# Shaping an antibody against a GIY-YIG nuclease family protein

Our target is a bacterial protein of the GIY-YIG nuclease family, possibly a single domain of it.

Target sequence: MSDWTVYIIRCSDDSYYTGITTDVERRFEQHLSGKGAKYFYGRSPVEVVYTEYCENRSLASRREAQIKGLDRAQKIRLFSLPS

We start from this antibody Fv: VH: QVQLQQSDAELVKPGASVKISCKASGYTFILHAIHWAKQKPEQGLEWIGYIAPRSGATKYNEKFKGKATLTADKSSSTAYMQLNSLTSEDSAVYFCKRKDIDHWGQGTTLTVSS VL: DIQMTQSPASLSVSVGETVTITCRASENIDGLLAWYQQKQGKSPQLLVYAADYLEDGVPSRFSGSGSGTQYSLKINSLQSEDFGSYYCQHIYKLPLTFGGGTRLEIK

Predicted complex (target, then binder):
Amino acid sequence: MSDWTVYIIRCSDDSYYTGITTDVERRFEQHLSGKGAKYFYGRSPVEVVYTEYCENRSLASRREAQIKGLDRAQKIRLFSLPS
Amino acid sequence: QVQLQQSDAELVKPGASVKISCKASGYTFILHAIHWAKQKPEQGLEWIGYIAPRSGATKYNEKFKGKATLTADKSSSTAYMQLNSLTSEDSAVYFCKRKDIDHWGQGTTLTVSS
Amino acid sequence: DIQMTQSPASLSVSVGETVTITCRASENIDGLLAWYQQKQGKSPQLLVYAADYLEDGVPSRFSGSGSGTQYSLKINSLQSEDFGSYYCQHIYKLPLTFGGGTRLEIK
Repeated sequence: MSDWTVYIIRCSDDSYYTGITTDVERRFEQHLSGKGAKYFYGRSPVEVVYTEYCENRSLASRREAQIKGLDRAQKIRLFSLPS
Repeated sequence: QVQLQQSDAELVKPGASVKISCKASGYTFILHAIHWAKQKPEQGLEWIGYIAPRSGATKYNEKFKGKATLTADKSSSTAYMQLNSLTSEDSAVYFCKRKDIDHWGQGTTLTVSS
Repeated sequence: DIQMTQSPASLSVSVGETVTITCRASENIDGLLAWYQQKQGKSPQLLVYAADYLEDGVPSRFSGSGSGTQYSLKINSLQSEDFGSYYCQHIYKLPLTFGGGTRLEIK
């Protein structure tokens, strides 16, 4: 049974990237090594600042879309909530 | 549980260098930057910079460029801060922390005394 | 860099009083401000995140407010364990600067 995670990465240019994966560490390595999203061709991942568990890919994709619709301040507020 | 264990207090002479360590446990070290802050006894906190442990990338507060050098060793899950050309102005408590959760190291007191 | 002006620098008050500490940012930080409490000899502890979110375990007598460039931390009915130092920090952009701090002492 694969667990899906919606995540936010802070980037080297202080921007935030939202994605989904079944393995955050593997995906982070992929982004860093140039085997991930094109977003990281001009910037590198610095840290994971947010994770959210989702039961399946469909729910994760919907949550990803919601988070991508947030502006920078709204994203920062999102991951400032208690863990 | 997340822990950030810092090295012991240091008493050093002006002009020397010191290297403060911050050993992380209880989480995946390469996924989270280590941030550093300085606190003088009667003054506020100052953000020094961060290190991204996987890539070795750093970012510094301009005030601390040339004073502080941040490094990390992935194999030991330890971040380091080296402070050079020490003066009495460098006497402070230095903290490491993760930004995404409120978890601070216990602090390392540096005393620079002639 | 965004400068944080925190006031007052120190305050002598009695248990049961209400205290307000303020931070002013040199530019809009969009509510992205944290408040910390620090006991002598200890590391800072988060009280309030994103201007008005109380961290888990923080008593409800603490509250944060503000927007734009003006922010406040309020402590209602101050308790003996509330004495110590308080700091604001903006989390809007690097560098993440702190206010100068407020020392809260027993009168």

The site spans a helix carrying E25, F28, E29 and L32, a strand from V46 to V49, a patch around R10 and D14, and a helix and tail from R72 to P82. Binder residues are labelled VH or VL, and unlabelled ones belong to the target. Numbering is sequential along each chain.

Every structure and outcome here is computed rather than measured. Each trial makes substitutions in the best design so far, which we call the template.

## Trial 1

We begin with VH L31G + S55W, and the modelled interaction gets weaker. VH L31 rests against E25, F28 and V48 and makes a backbone hydrogen bond with V48. Glycine only grazes V48, and the pose shifts. VH W55 adds F28 and E29 to its L32 contact, apparently too little to compensate.

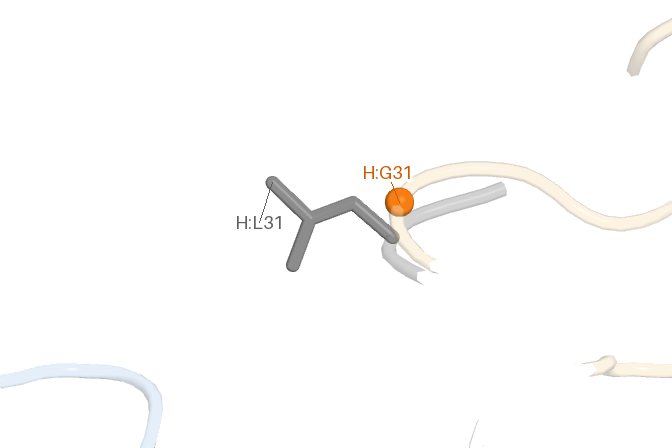
VH L31G, with the old binder laid onto the new pose and no target residue near enough to draw; close-ups show old side chains gray, new ones orange and target residues blue. In every panel, a dashed line is a polar contact in that particular model; the discussion ignores those that don't recur across predictions.

## Trial 2

VH T28Y + S55R with VL Y49K weakens the modelled interaction. VH Y28 still meets E25, while VH R55 and VL K49 gain hydrogen bonds to the backbones of L32 and S80, respectively. These contacts do not explain the decline.

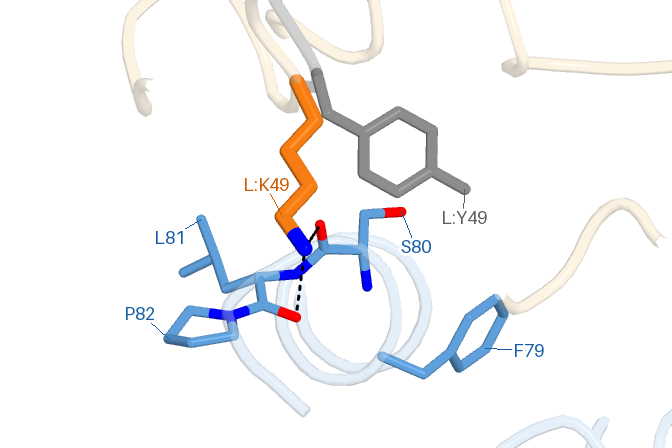
VL Y49K beside target F79, S80, L81 and P82.

## Trial 3

With VL G31R + D56V + L94I, the modelled interaction gets weaker. VL R31 only brushes A73, VL V56 has no steady partner, and VL I94 trades packing against D14 for a backbone hydrogen bond. The cost may lie at VL D30, which loses both A73 and R77, although VL Y53 picks up R77.

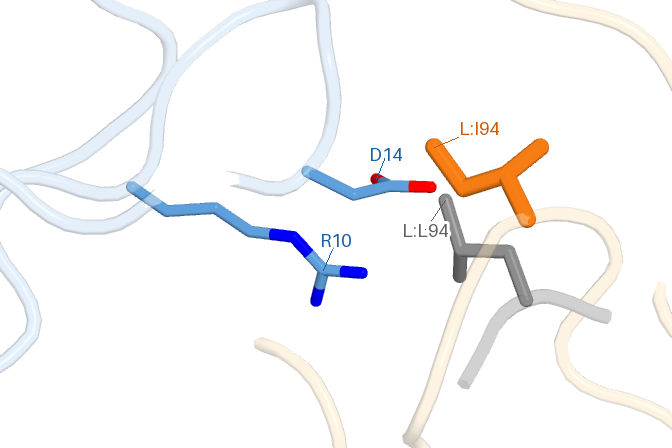
VL L94I near target R10 and D14.

## Trial 4

Next comes VH A33Y with VL Y49P, and the modelled interaction is far weaker. No reliable pose emerges, so we can only reason from the template. VH A33 sits against E47, bonded through its backbone, and may have no room for a ring. Proline could also distort the framework where VL Y49 meets S80.

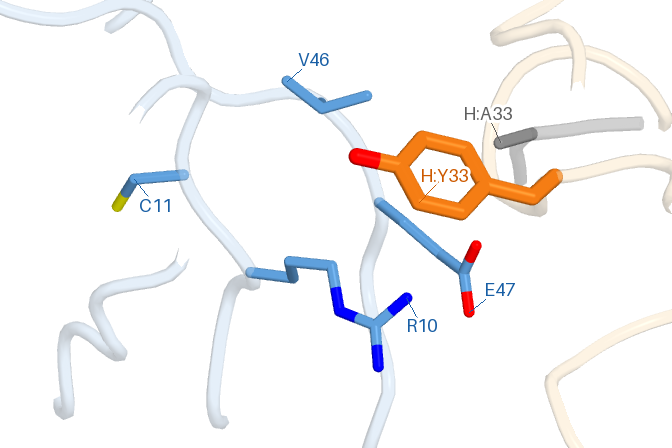
VH A33Y with target R10, C11, V46 and E47.

## Trial 5

VL L32Y + Y53W + Y92A makes the modelled interaction much weaker, with no dependable pose. In the template, VL L32 lies against A73 and I76, VL Y53 touches L81, and the backbone of VL Y92 bonds to R72. Enlarging the first two may crowd the helix and tail, but we cannot separate the effects.

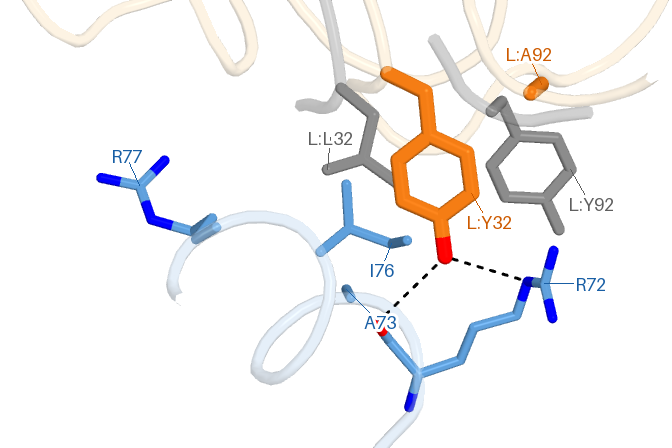
VL L32Y + Y92A with target R72, A73, I76 and R77.

## Trial 6

Now take VH Y50L with VL Y53I + L94K: the modelled interaction weakens sharply. The original residues contact V46, L81 and D14, respectively, while the variant cannot be placed with confidence. Lysine near acidic D14 sounds attractive, but losing two aromatic surfaces may outweigh any benefit.

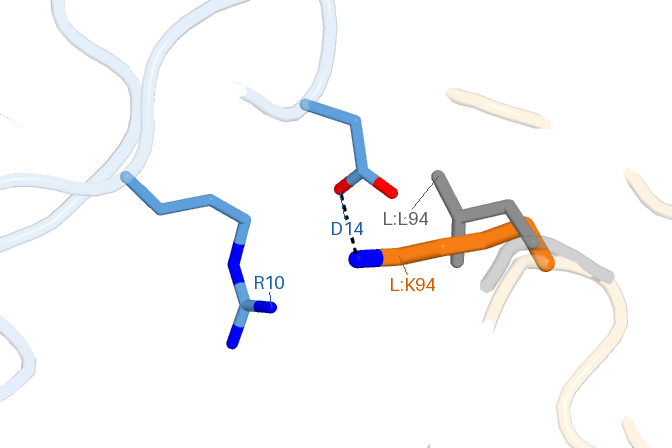
VL L94K with target R10 and D14.

## Trial 7

VH K59S with VL Y53W leaves the modelled interaction far weaker. VH S59 loses a faint contact with S12, and VL W53, though larger than tyrosine, now scarcely reaches L81. Poorer packing may contribute, but such small changes hardly explain so large a drop.

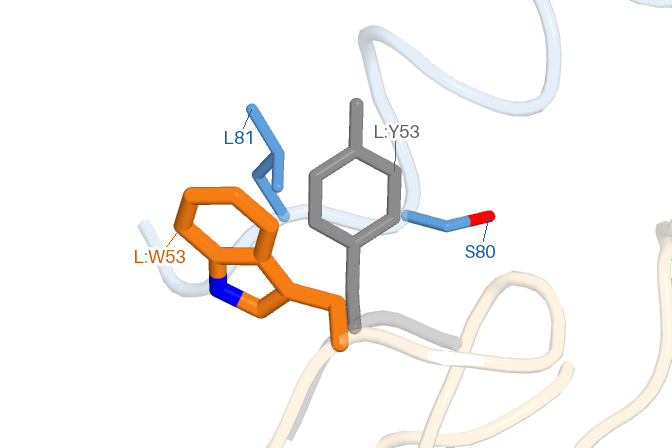
VL Y53W beside target S80 and L81.

## Trial 8

For VH T28R + A33H with VL L94N, the modelled interaction gets much weaker. The template touches E25, E47 and D14 through these positions, but the variant has no trustworthy pose. Again a ring replaces VH A33, so crowding against the strand is a reasonable suspicion.

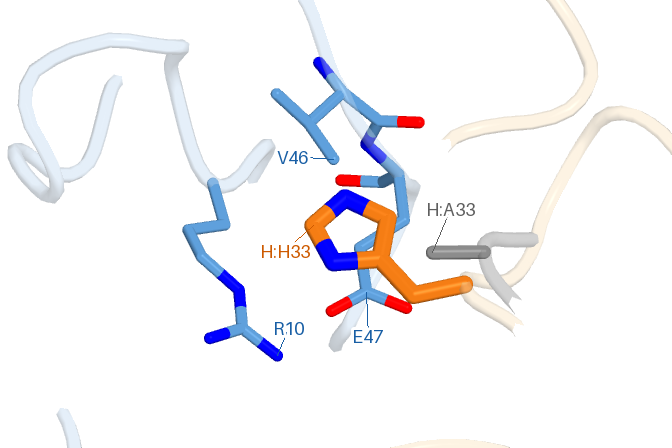
VH A33H, laid onto the earlier design's pose, with target R10, V46 and E47.

## Trial 9

VH Y50F + I101V with VL I91D gives a weaker modelled interaction. VH F50 keeps its contact with V46, and VH V101, like the isoleucine, has no steady partner. VL D91 skims I76 and S80 without forming a salt bridge. An unpaired charge there could be costly, though the contacts change little.

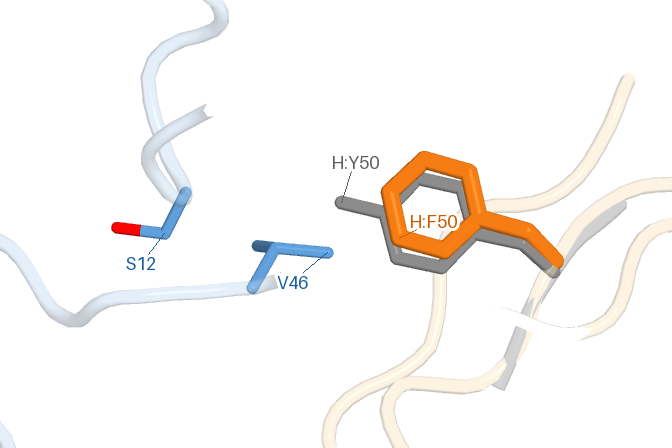
VH Y50F beside target S12 and V46.

## Trial 10

With VH I30H + S55I and VL D30Y, the modelled interaction stays about the same, so we keep the template. VH H30 gains a hydrogen bond to E25 but leaves E29, and VH I55 stays against L32. VL Y30 preserves the A73 contact and the bond to R77, which comes from its backbone and so needs no particular side chain.

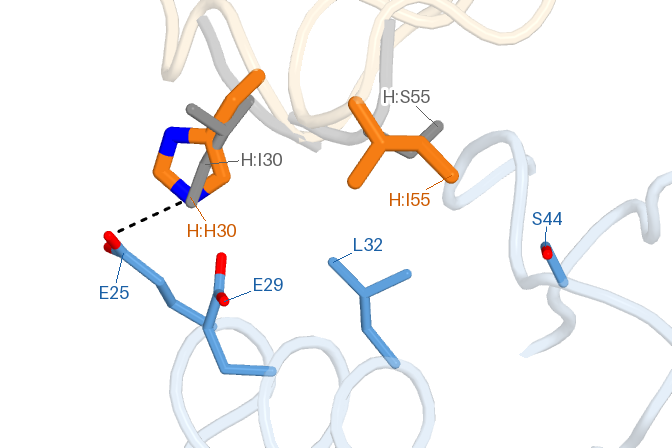
VH I30H + S55I with target E25, E29, L32 and S44.

## Trial 11

Next is VH R54Q with VL L32T, and the modelled interaction gets stronger. VH Q54 replaces a salt bridge to E29 with a neutral hydrogen bond while still lying against E29 and L32. The smaller VL T32 retains A73 and I76.

Elsewhere, VL A50 now meets R77, VL Y92 leans on R72, and the backbone of VL L94 bonds to D14. Perhaps VL settles closer, though neither substitution can take sole credit. Both enter the template.

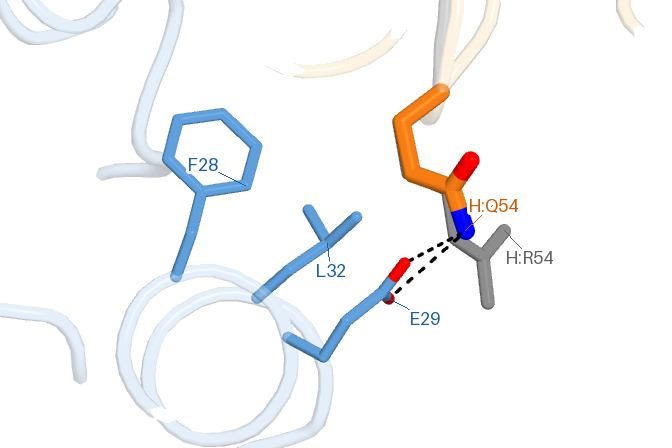
VH R54Q with target F28, E29 and L32.

## Trial 12

VL Y92D + L94S weakens the modelled interaction. VL D92 forms a salt bridge with R72 and a hydrogen bond to Y16, and more salt bridges appear elsewhere. However, VL S94 keeps only its backbone bond to D14, while VH Y50 loses R10, VL T32 loses A73 and VL D30 loses its bond to R77. Charge pairs, which compete with water, seem a poor trade for that fit.

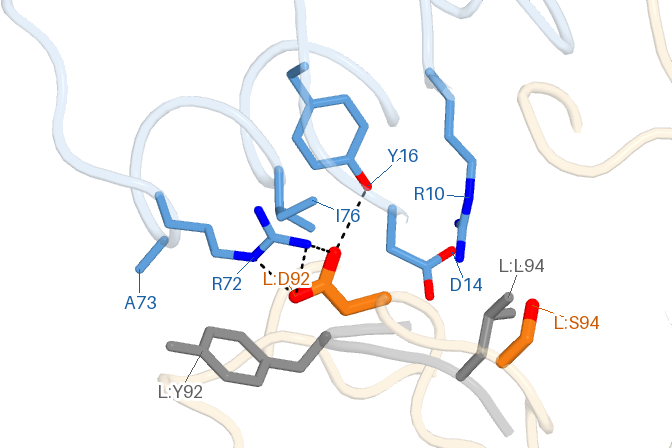
VL Y92D + L94S with target residues including D14, Y16 and R72.

## Trial 13

With VH I30T + D100Y and VL K93G, the modelled interaction becomes stronger. VH D100 only grazes F79, whereas tyrosine lies against R10 and hydrogen-bonds to R10 and D14. A long ring with a polar tip plausibly suits this charged patch.

VH T30 loosens its contact with E25, and VL G93 remains as marginal as the lysine. That makes VH Y100 the likeliest contributor, although it is not tested alone. We carry all three forward.

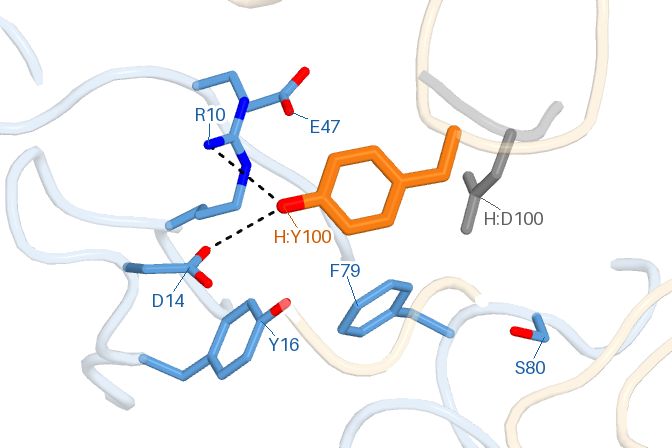
VH D100Y with target residues including R10, D14, Y16 and F79.

## Trial 14

VH A33Y + Y50Q with VL T32M makes the modelled interaction far weaker, leaving the pose uncertain. The ring of VH Y50, which covers R10 and V46, is gone. Meanwhile, larger residues replace VH A33 beside E47 and VL T32 beside A73 and I76, both places where space may be tight.

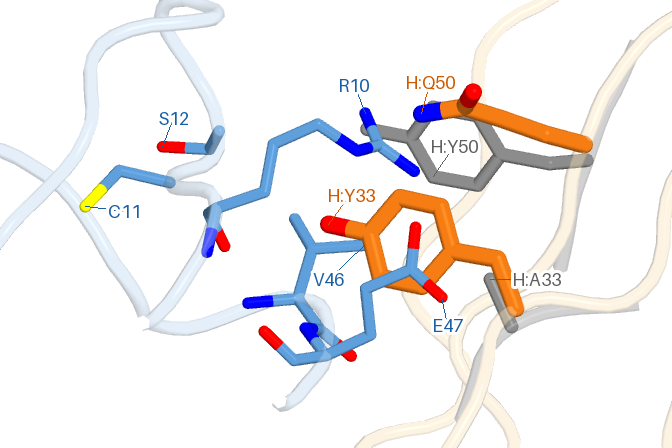
VH A33Y + Y50Q, laid onto the earlier design's pose, with target residues including R10, V46 and E47.

## Trial 15

For VL G31I + I91V + L94A, the modelled interaction gets weaker. VL I31 gains contact with A73 and R77, but the shorter VL V91 loses I76, and VL A94 hardly reaches D14. VH Y100 also loses its hydrogen bonds to R10 and D14, suggesting that changes in VL can unsettle VH.

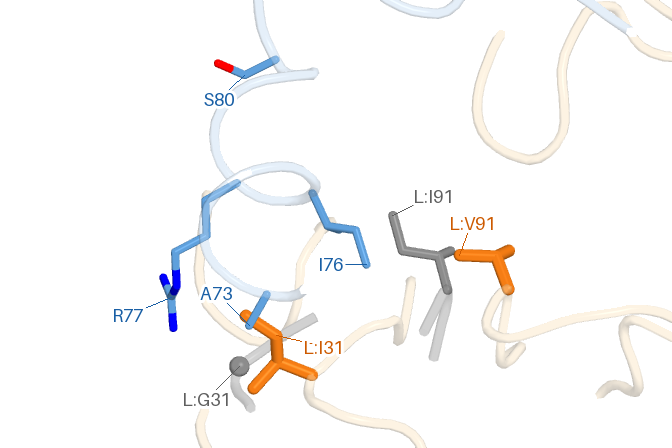
VL G31I + I91V with target A73, I76, R77 and S80.

## Trial 16

Now take VH K99W with VL E55L + I91Y: the modelled interaction gets stronger. VH K99 only skims the strand, but tryptophan lies against V49, L81 and P82 and hydrogen-bonds to the backbone of F79 and S80. VL L55 meets L81, and VL Y91 keeps I76 while adding packing and a hydrogen bond at S80.

Together they appear to give the largely nonpolar tail a matching surface, though their shares are unresolved. All three join the template.

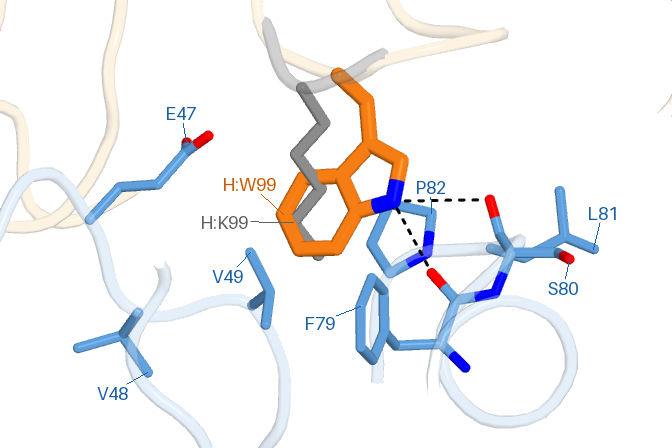
VH K99W with target E47 to V49 and F79 to P82.

## What the predictions favor

The best design combines VH I30T + R54Q + K99W + D100Y with VL L32T + E55L + I91Y + K93G. Its modelled interaction is far stronger than the starting design's, and its interface is predicted with confidence.

Final sequence: VH: QVQLQQSDAELVKPGASVKISCKASGYTFTLHAIHWAKQKPEQGLEWIGYIAPQSGATKYNEKFKGKATLTADKSSSTAYMQLNSLTSEDSAVYFCKRWYIDHWGQGTTLTVSS VL: DIQMTQSPASLSVSVGETVTITCRASENIDGTLAWYQQKQGKSPQLLVYAADYLLDGVPSRFSGSGSGTQYSLKINSLQSEDFGSYYCQHYYGLPLTFGGGTRLEIK

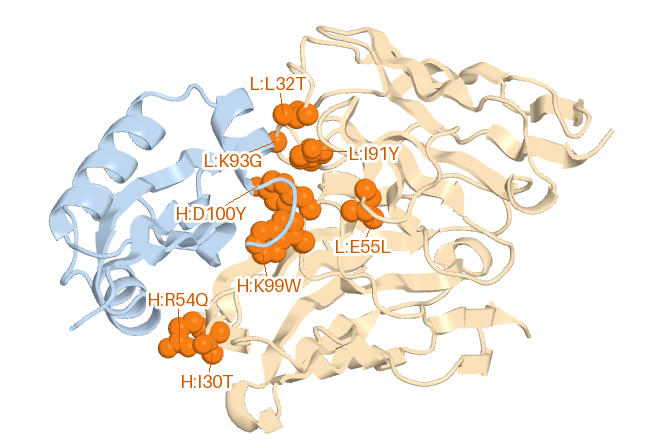
The whole final complex, with the target pale blue, the binder pale orange and side chains that differ from the start as orange spheres.

So what does this target want? Because substitutions always come in groups, our answer is an inference. Along the strand, the predictions favor keeping VH L31, H32 and a small A33, which hydrogen-bond to V48 and E47, with an aromatic VH Y50 over V46 and R10. A neutral, polar VH Q54 is enough for E29.

They also favor aromatic side chains that can hydrogen-bond: VH Y100 at R10 and, in the final complex, Y16, and VH W99 and VL Y91 at the tail. Nonpolar VL L55 suits L81, and compact VL T32 suits A73 and I76.

The predictions discourage rings at VH 33, glycine at VH 31, extra bulk at VL 32, shorter side chains at VL 91, and the replacements tried for VL Y53 and L94. Above all, they favor adding close packing while preserving backbone hydrogen bonds, rather than trading either for new salt bridges.